Designing a nanobody against a DUF2630 family protein

How do you grip a surface where greasy patches lie among charges of both signs? That is the problem posed by our target, a DUF2630 family protein from Actinomycetes. Its helices present leucine, methionine and alanine beside arginines and acids, and a binder has to cover the nonpolar parts without stranding a charge away from water. Every complex here is modeled, and every binding outcome is a prediction from those models, with nothing measured.

Here is the target: MAEKDIDAPDWVDQDLLTKDEAAERLDEEIVLVRERLARLEAGSAGPDPESAIAMVRRRLVAMEELRTSLREELETAAP

And here is the starting nanobody: EVQLVESGGGLVEAGGSLRLSCVASGLVSSIKYMAWFRQVPGQEREFVSHINWGGGSTYYADSVKGRFTISRDNAKNAMYLQMNELKPDDTAVYYCAASDSFVILRYNANFYDFWGQGTQVTVSS

Folding the sequences together gives this model.
């Protein structure tokens, strides 16, 4: 079955952004998450710092993978 | 900071129904997306259902389509999961999750920053 749900992409945003705008917004959020990770690694974490650090690292990896995917789509859309 | 509390889990016979609730508190205006995930011991959390908090669009894992319905009550800051035609394979701890990110992969648990403690659903054969 090749029918695709054109209204439900794997990624979503609330502001009806263009793909370029969504990629830019994601870049901005990655900076904030990297800063959060740096603070946790510096010892600002609560009672379970290893768990908090691991969680933020997994989020950061997922965000960077999505950013890479969006960049590849933008590159292949240019004839 | 957002806090999430699930309720409504329990023991039910196969073919039965349960309704799960998730109530959000704290900085609830920041929530962009909410979802249900489930986890069997020794396995990764599995996506169940997702709702866009602003527009109300819903999405479901294939294994639950037609049996589960996600909904929301914005006045109560609550999300619900109506589970019908339950099967033993639906046995798991069900987690409520929320994201304040503008852009996410809806099926990927790593995009959700806020999690409840979970509620057990057990479906006996």
């Amino acid at each position: 079955m090749a029918e695709k749900d054109i209204d439900a992409p794997d990624w979503v945003d609330q502001d009806l952004l263009t793909k370029d705008e969504a990629a830019e917004r994601l870049d901005e959020e990655i900076v904030l998450v990297r800063e959060r990770l740096a603070r946790l690694e510096a010892g600002s974490a609560g009672p379970d710092p290893e768990s908090a650090i691991a969680m933020v690292r997994r989020r950061l990896v997922a965000m960077e993978e999505l950013r890479t995917s969006l960049r590849e789509e933008l590159e292949t859309a240019a004839p | 900071e957002v806090q999430l509390v699930e309720s409504g889990g329990g023991l039910v016979e196969a073919g039965g129904s349960l309704r799960l609730s998730c109530v959000a508190s704290g900085l609830v205006s920041s929530i962009k997306y909410m979802a249900w995930f489930r986890q069997v011991p020794g396995q990764e959390r599995e996506f169940v259902s997702h709702i866009n908090w602003g527009g109300g669009s819903t999405y479901y894992a294939d294994s639950v389509k037609g049996r589960f319905t996600i909904s929301r009550d914005n006045a109560k800051n609550a999300m619900y999961l109506q589970m019908n035609e339950l099967k033993p394979d639906d046995t798991a701890v069900y987690y409520c999750a929320a994201s304040d990110s503008f852009v996410i992969l809806r099926y990927n648990a790593n995009f959700y920053d806020f999690w409840g403690q979970g509620t057990q659903v057990t479906v006996s054969s």

Numbering runs sequentially along each chain, without an antibody scheme. The nanobody begins with CDR3 lying against the target's helices, while CDR1 and CDR2 reach the stretch from Val12 to Gln14 of the target. Every change is made in the binder, and each variant is compared with the parent sequence, the best design so far.

Against the parent sequence, Tyr33→Thr in CDR1 likely ties on binding. The tyrosine packs against the target's Val12, Asp13 and Gln14 and hydrogen-bonds to their backbone. Threonine keeps no steady contact, and the binder's Lys32 and Leu105 also lose their hold on the target's Gln14 and Trp11, respectively. Those contacts apparently contribute less than their appearance suggests. We keep the parent.

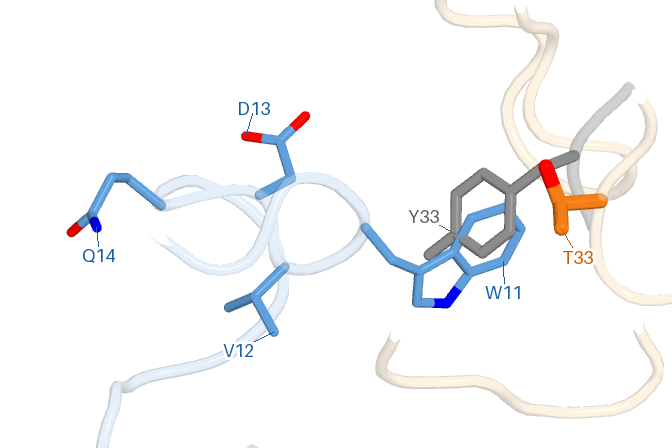
Tyr33→Thr, with the old side chain in gray, the new one in orange, and target residues Trp11 to Gln14 in blue. Throughout, dashed lines are the polar contacts of just the one model drawn; the text goes by what most predictions agree on, which may be fewer bonds.

In this binder, Tyr33→Glu/Gly54→Phe/Phe102→Tyr is predicted to reduce binding. The variant has no reliable placement on the target. Glu33 brings an acid toward the target's Asp13, Phe54 adds bulk where CDR2 only grazes Gln14, and Tyr102 adds a hydroxyl to a CDR3 ring that rests on the target's Arg25 and Glu29. Any of these could be responsible.

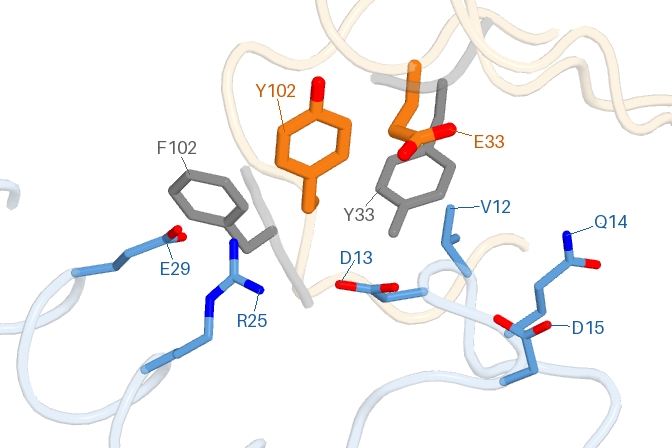
Phe102→Tyr and Tyr33→Glu, with target residues Val12 to Asp15, Arg25 and Glu29.

Ser101→Arg in CDR3 makes a worse binder, by prediction. The serine hydrogen-bonds to the target's Arg59, and with arginine the complex becomes uncertain. Plausibly, a long cation fits badly where a small hydroxyl meets another cation.

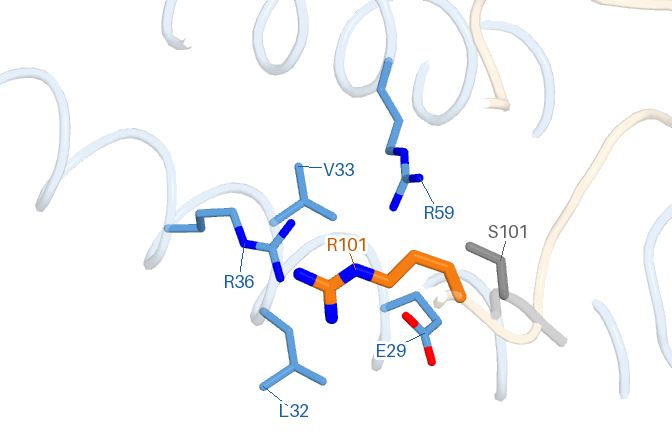
Ser101→Arg, with target residues including Glu29, Arg36 and Arg59.

Under Val103→Ser, predicted affinity goes down. This CDR3 valine sits against the target's Trp11 and Ala22, whereas the serine variant finds no convincing fit. A small polar group probably cannot replace the nonpolar surface that valine buries.

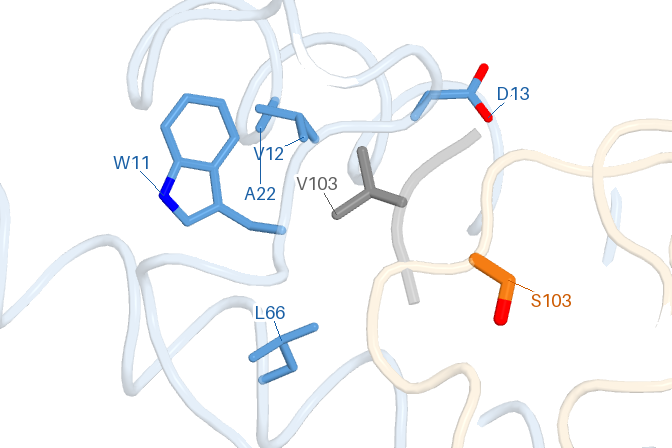
Val103→Ser, with target residues including Trp11 and Ala22.

The model suggests that Asp113→Ala, late in CDR3, leaves affinity higher than before. Yet the aspartate forms salt bridges with the target's Arg36 and Arg59, and alanine merely brushes Met55 and Arg59. The lost contacts don't explain the gain. Perhaps the bridges fail to repay the cost of taking water from the charges, or the loop settles differently without them. This variant becomes the parent sequence.

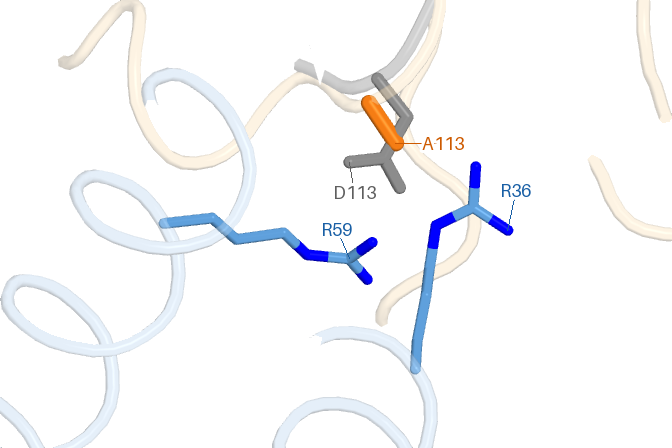
Asp113→Ala, with the target's Arg36 and Arg59.

Against this parent, Ile104→Val in CDR3 likely ties on binding. The isoleucine now only skims the target's Asp10, Trp11 and Leu66. Valine restores a backbone hydrogen bond to the target's Val12 that the starting design has, without evident benefit, so isoleucine stays.

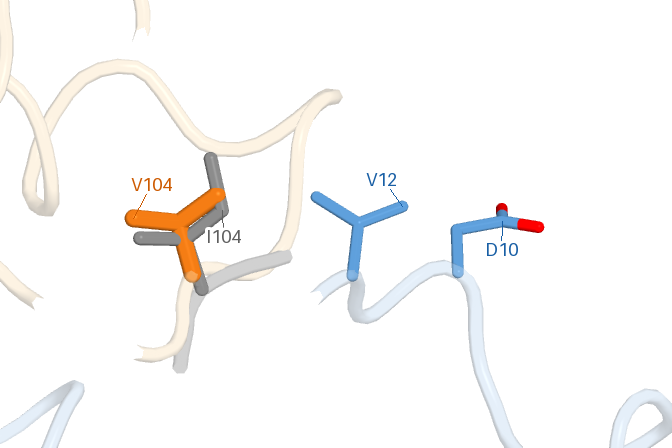
Ile104→Val, with the target's Asp10 and Val12.

Tyr59→Val/Tyr107→Lys/Asn110→Trp is expected to reduce binding sharply. In the parent, Tyr59 in CDR2 has no lasting contact, while in CDR3 Tyr107 leans on the target's Ile6 and Asn110 on its Arg58. The variant cannot be placed with confidence. Losing the ring beside Ile6 or crowding Arg58 could each hurt, and we cannot separate them.

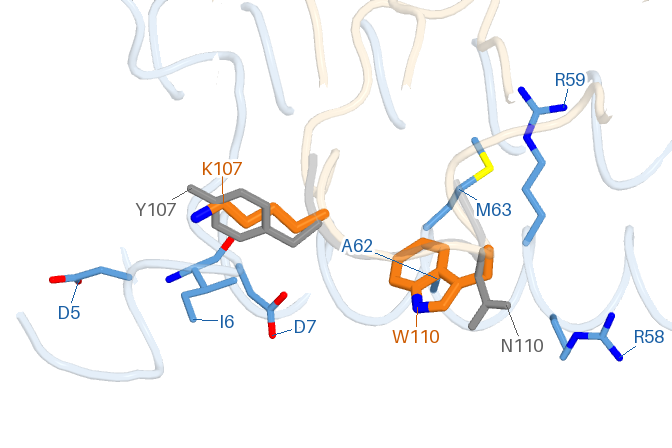
Asn110→Trp and Tyr107→Lys laid onto the parent's pose, with target residues including Ile6, Arg58 and Arg59.

Tyr33→Val/Arg106→Lys/Asn110→Phe gives a much worse binder in the model. Tyr33 has no steady partner in this parent, and Arg106 in CDR3 lightly touches the target's Ile6 and Ala8 through Asp10. No dependable complex emerges. Here again a large ring replaces the asparagine beside the target's Arg58, which is suggestive, although other changes accompany it both times.

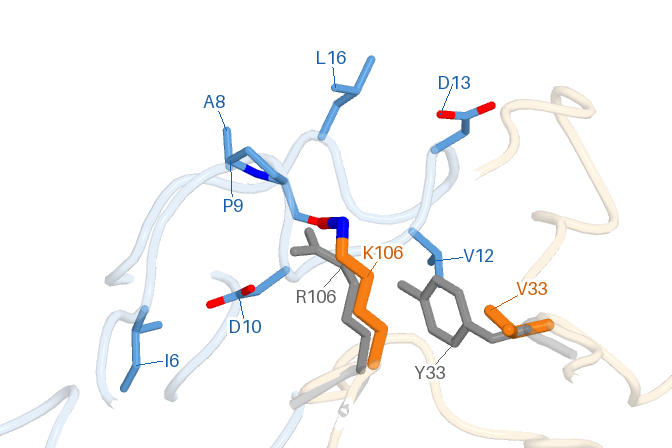
Arg106→Lys and Tyr33→Val, with target residues including Ile6, Asp10 and Asp13.

Under Ile104→Leu, computed affinity holds steady. Where isoleucine makes only glancing contact, leucine packs on the target's Val12 and pairs with its backbone. The position seems indifferent among these branched aliphatic side chains, and the parent stands.

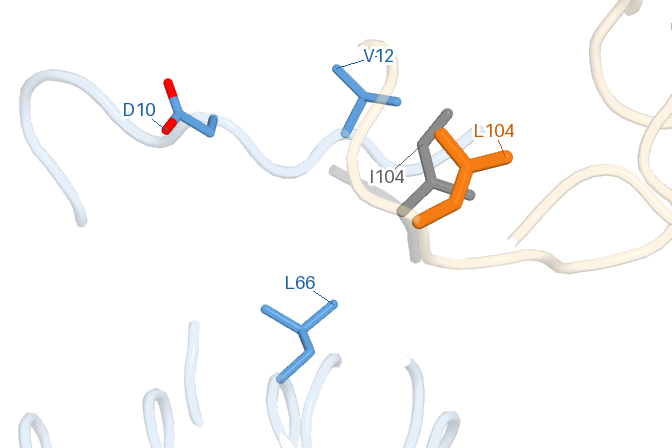
Ile104→Leu, with the target's Asp10, Val12 and Leu66.

The model suggests that Ser101→Asn/Phe102→Gln/Val103→Glu leaves affinity far lower than before. In the parent, this run of CDR3 hydrogen-bonds to the target's Arg59, lies across Arg25 and Glu29, and packs against Ala22 and Leu26. The variant has no trustworthy pose. Putting a carboxylate on that last nonpolar patch looks costly and would fit the serine result at 103, but the neighboring changes may share the blame.

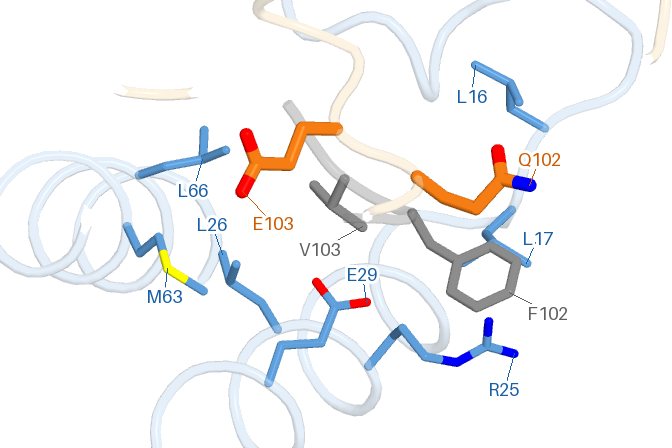
Val103→Glu and Phe102→Gln laid onto the parent's pose, with target residues including Arg25, Leu26 and Glu29.

Against the parent, Phe102→Leu/Ile104→Asn/Asn108→Pro likely loses heavily on binding. Phe102 rests on the target's Arg25 and Glu29, while Ile104 and Asn108 are marginal contacts, the latter with the target's Ala62. How the variant would sit is unresolved. Proline restricts the backbone and asparagine makes a greasy position polar, so CDR3 may lose its shape, though no change is tested alone.

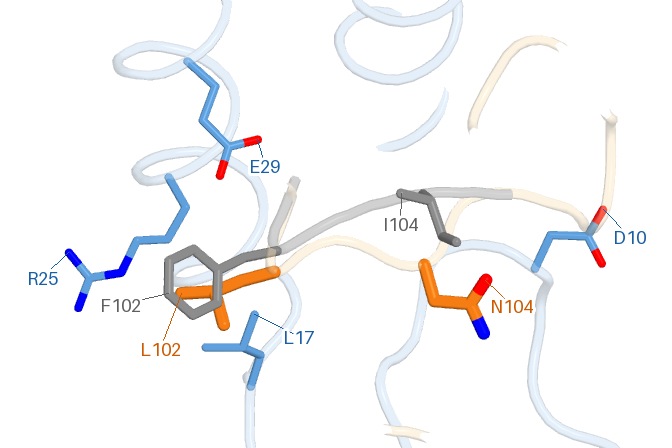
Phe102→Leu and Ile104→Asn, with the target's Asp10, Leu17, Arg25 and Glu29.

In this binder, Tyr33→Ile/Asn52→Ser/Arg106→Asn is predicted to reduce binding greatly. Tyr33 has no stable contact, Asn52 in CDR2 just reaches the target's Asp13, and Arg106 grazes the region around its Asp10. The variant's placement is unreliable, and such faint contacts hardly explain so large a loss. Removing a positive charge near the target's acids is one possibility.

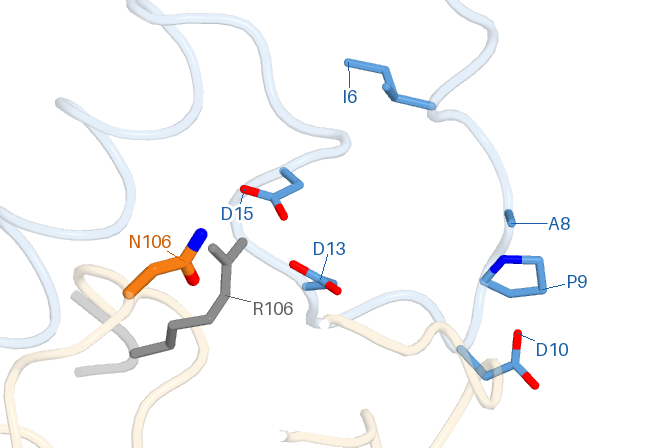
Arg106→Asn, with target residues including Pro9, Asp10 and Asp13.

Asn110→Leu yields a worse predicted binder. Leucine keeps the packing on the target's Arg58 and adds both packing and a backbone hydrogen bond with Arg59. Meanwhile, the binder's Asp100 loses its salt bridge to that same Arg59. The added contact seems a poor trade for the charge pair.

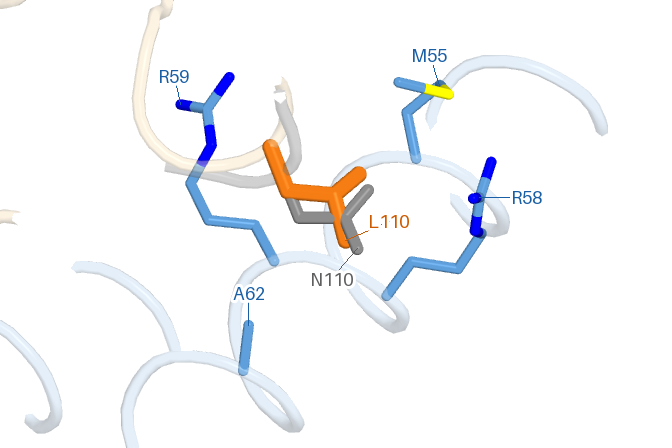
Asn110→Leu, with the target's Met55, Arg58, Arg59 and Ala62.

Under Phe111→Asp, modeled affinity goes down steeply. This CDR3 ring covers the target's Ala62, Met63 and Leu66, and with aspartate no credible docking remains. Because the change stands alone, the inference is fairly direct: this patch needs nonpolar cover, and a short charged side chain cannot supply it.

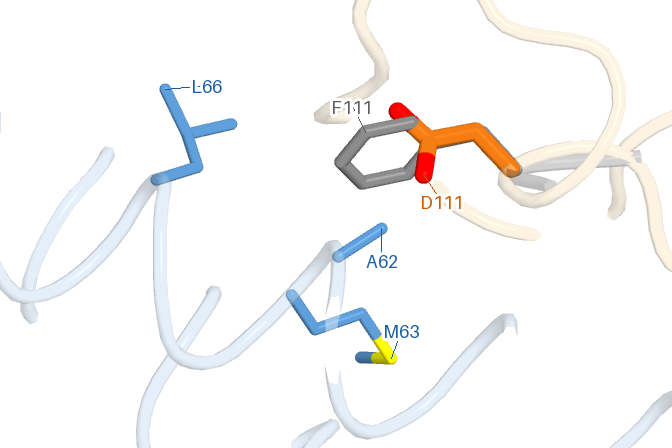
Phe111→Asp laid onto the parent's pose, with the target's Ala62, Met63 and Leu66.

The model suggests that Ser101→Phe leaves affinity lower than before. The ring packs against the target's Glu29, Val33 and Arg59, but serine's hydrogen bond to Arg59 disappears, as does the salt bridge from the binder's Asp100. As with arginine at 101, a large side chain appears to disturb the polar arrangement here.

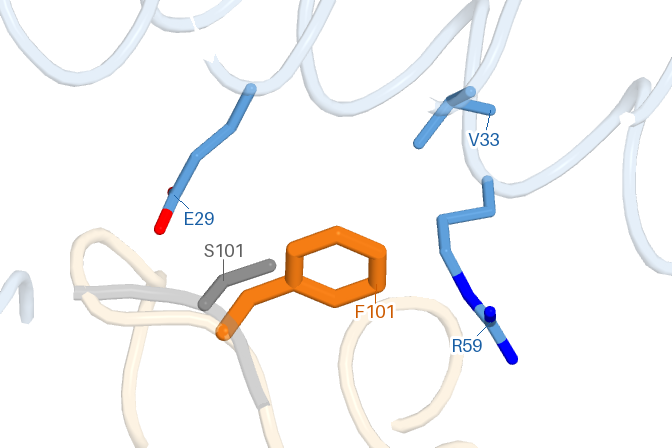
Ser101→Phe, with the target's Glu29, Val33 and Arg59.

Against the parent, Ser99→Thr, near the start of CDR3, likely wins on binding. Serine has no persistent contact, and threonine scarcely reaches the target's Arg59. Farther along, however, the binder's Phe102 gains packing on the target's Leu17, and the backbone of Val103 gains a hydrogen bond to the target's Glu29. The extra methyl group may help by positioning the loop. We carry Thr99 forward.

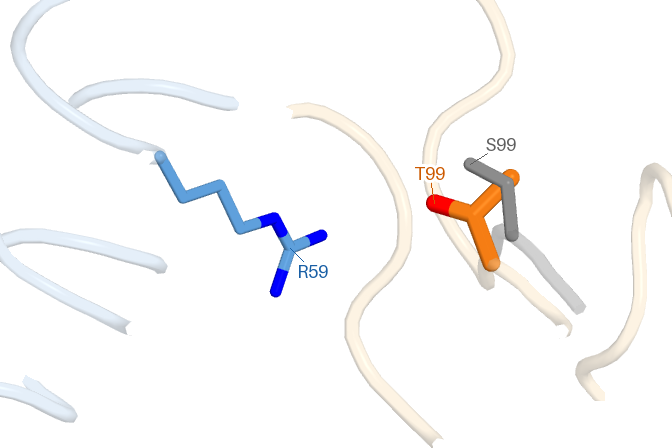
Ser99→Thr, with the target's Arg59.

In this parent, Ser101→Ala/Tyr107→Ser/Phe114→Tyr is expected to reduce binding. Ala101 cannot make serine's hydrogen bond to the target's Arg59. Ser107 trades packing on the target's Asp5 and Ile6 for a hydrogen bond to Asp10, and Tyr114 gives up a faint touch on Arg36. Elsewhere, the binder's Tyr33 shifts from the target's Asp10 toward Val12 and Asp13, while its Tyr59 and Ile104 lose hydrogen bonds to the target's Asp13 and Asp10, respectively. The cost cannot be assigned to one change.

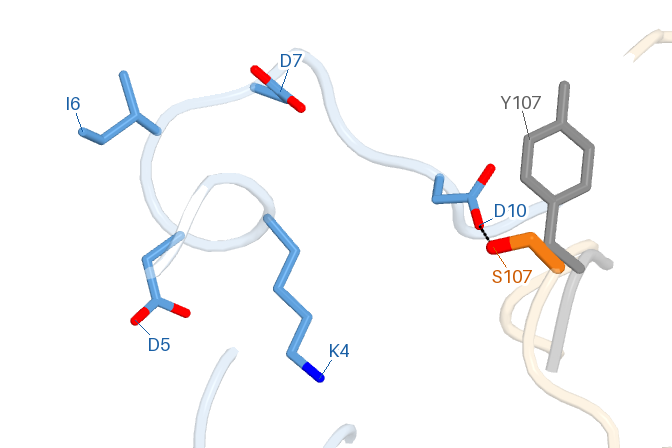
Tyr107→Ser, with target residues Lys4 to Asp7 and Asp10.

Tyr33→Arg/Phe102→Leu/Asn110→Asp makes a better binder, by prediction. Arg33 gives up the tyrosine's packing on the target's Asp10 and Gln14 and finds no steady partner. Leu102 lies on the target's Arg25, where phenylalanine in this parent meets Gln14 and Leu17, and it keeps the backbone hydrogen bond to Glu29. Asp110 still packs on the target's Arg58 and now forms a salt bridge with it. That pairing is an attractive explanation, but the gain belongs to the set. Notice that Leu102 also appears in an earlier losing combination, so a group's result says little about any one member. All three changes are kept.

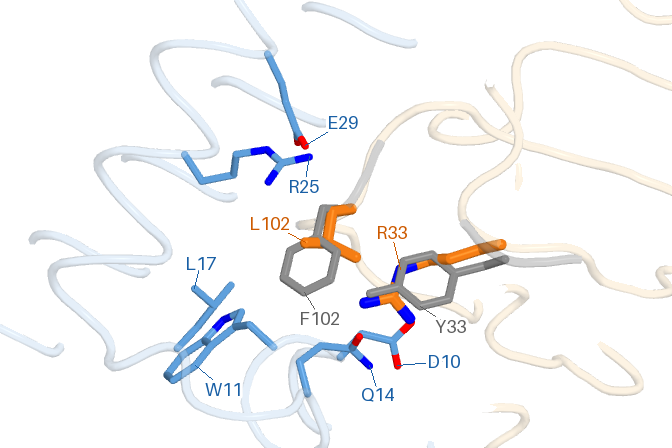
Phe102→Leu and Tyr33→Arg, with target residues including Asp10, Gln14, Arg25 and Glu29.

That variant is the best design overall, carrying Tyr33→Arg/Ser99→Thr/Phe102→Leu/Asn110→Asp/Asp113→Ala. It is predicted to bind far better than the starting nanobody, although confidence in its modeled interface is only moderate.

Its sequence is: EVQLVESGGGLVEAGGSLRLSCVASGLVSSIKRMAWFRQVPGQEREFVSHINWGGGSTYYADSVKGRFTISRDNAKNAMYLQMNELKPDDTAVYYCAATDSLVILRYNADFYAFWGQGTQVTVSS

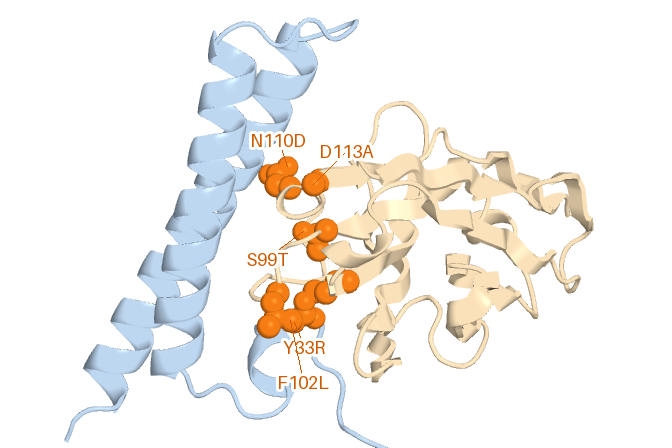
The final complex, with the target in pale blue, the binder in pale orange, and side chains that differ from the start as orange spheres.

So what does this target want? The predictions favor an interface carried by CDR3, with nonpolar side chains on the nonpolar patches: Phe111 over the target's Ala62, Met63 and Leu66, Leu105 also on Leu66, and Val103 against Ala22, Arg25 and Leu26. Beside them, leucine or phenylalanine can serve at binder position 102, with the loop's backbone hydrogen-bonded to the target's Glu29.

Around that core, the favored design matches charges. The binder's Asp100 and small, polar Ser101 meet the target's Arg59, its Asp110 meets Arg58, and its Arg106 meets Asp10. Outside CDR3, the binder's Tyr59 hydrogen-bonds to the target's Asp13, and framework Glu1 pairs with the target's Arg36. The predictions also prefer threonine at binder position 99 and alanine at 113, while 33 can do without its ring and 104 accepts isoleucine, valine or leucine.

They argue against polar or charged replacements at 103 and 111, bulk at 101, a large hydrophobic group at 110, and changes that separate the binder's Asp100 from the target's Arg59. A salt bridge is no guarantee, as position 113 shows, and extra packing near the target's arginines is favored only so far as it leaves their polar partners in place.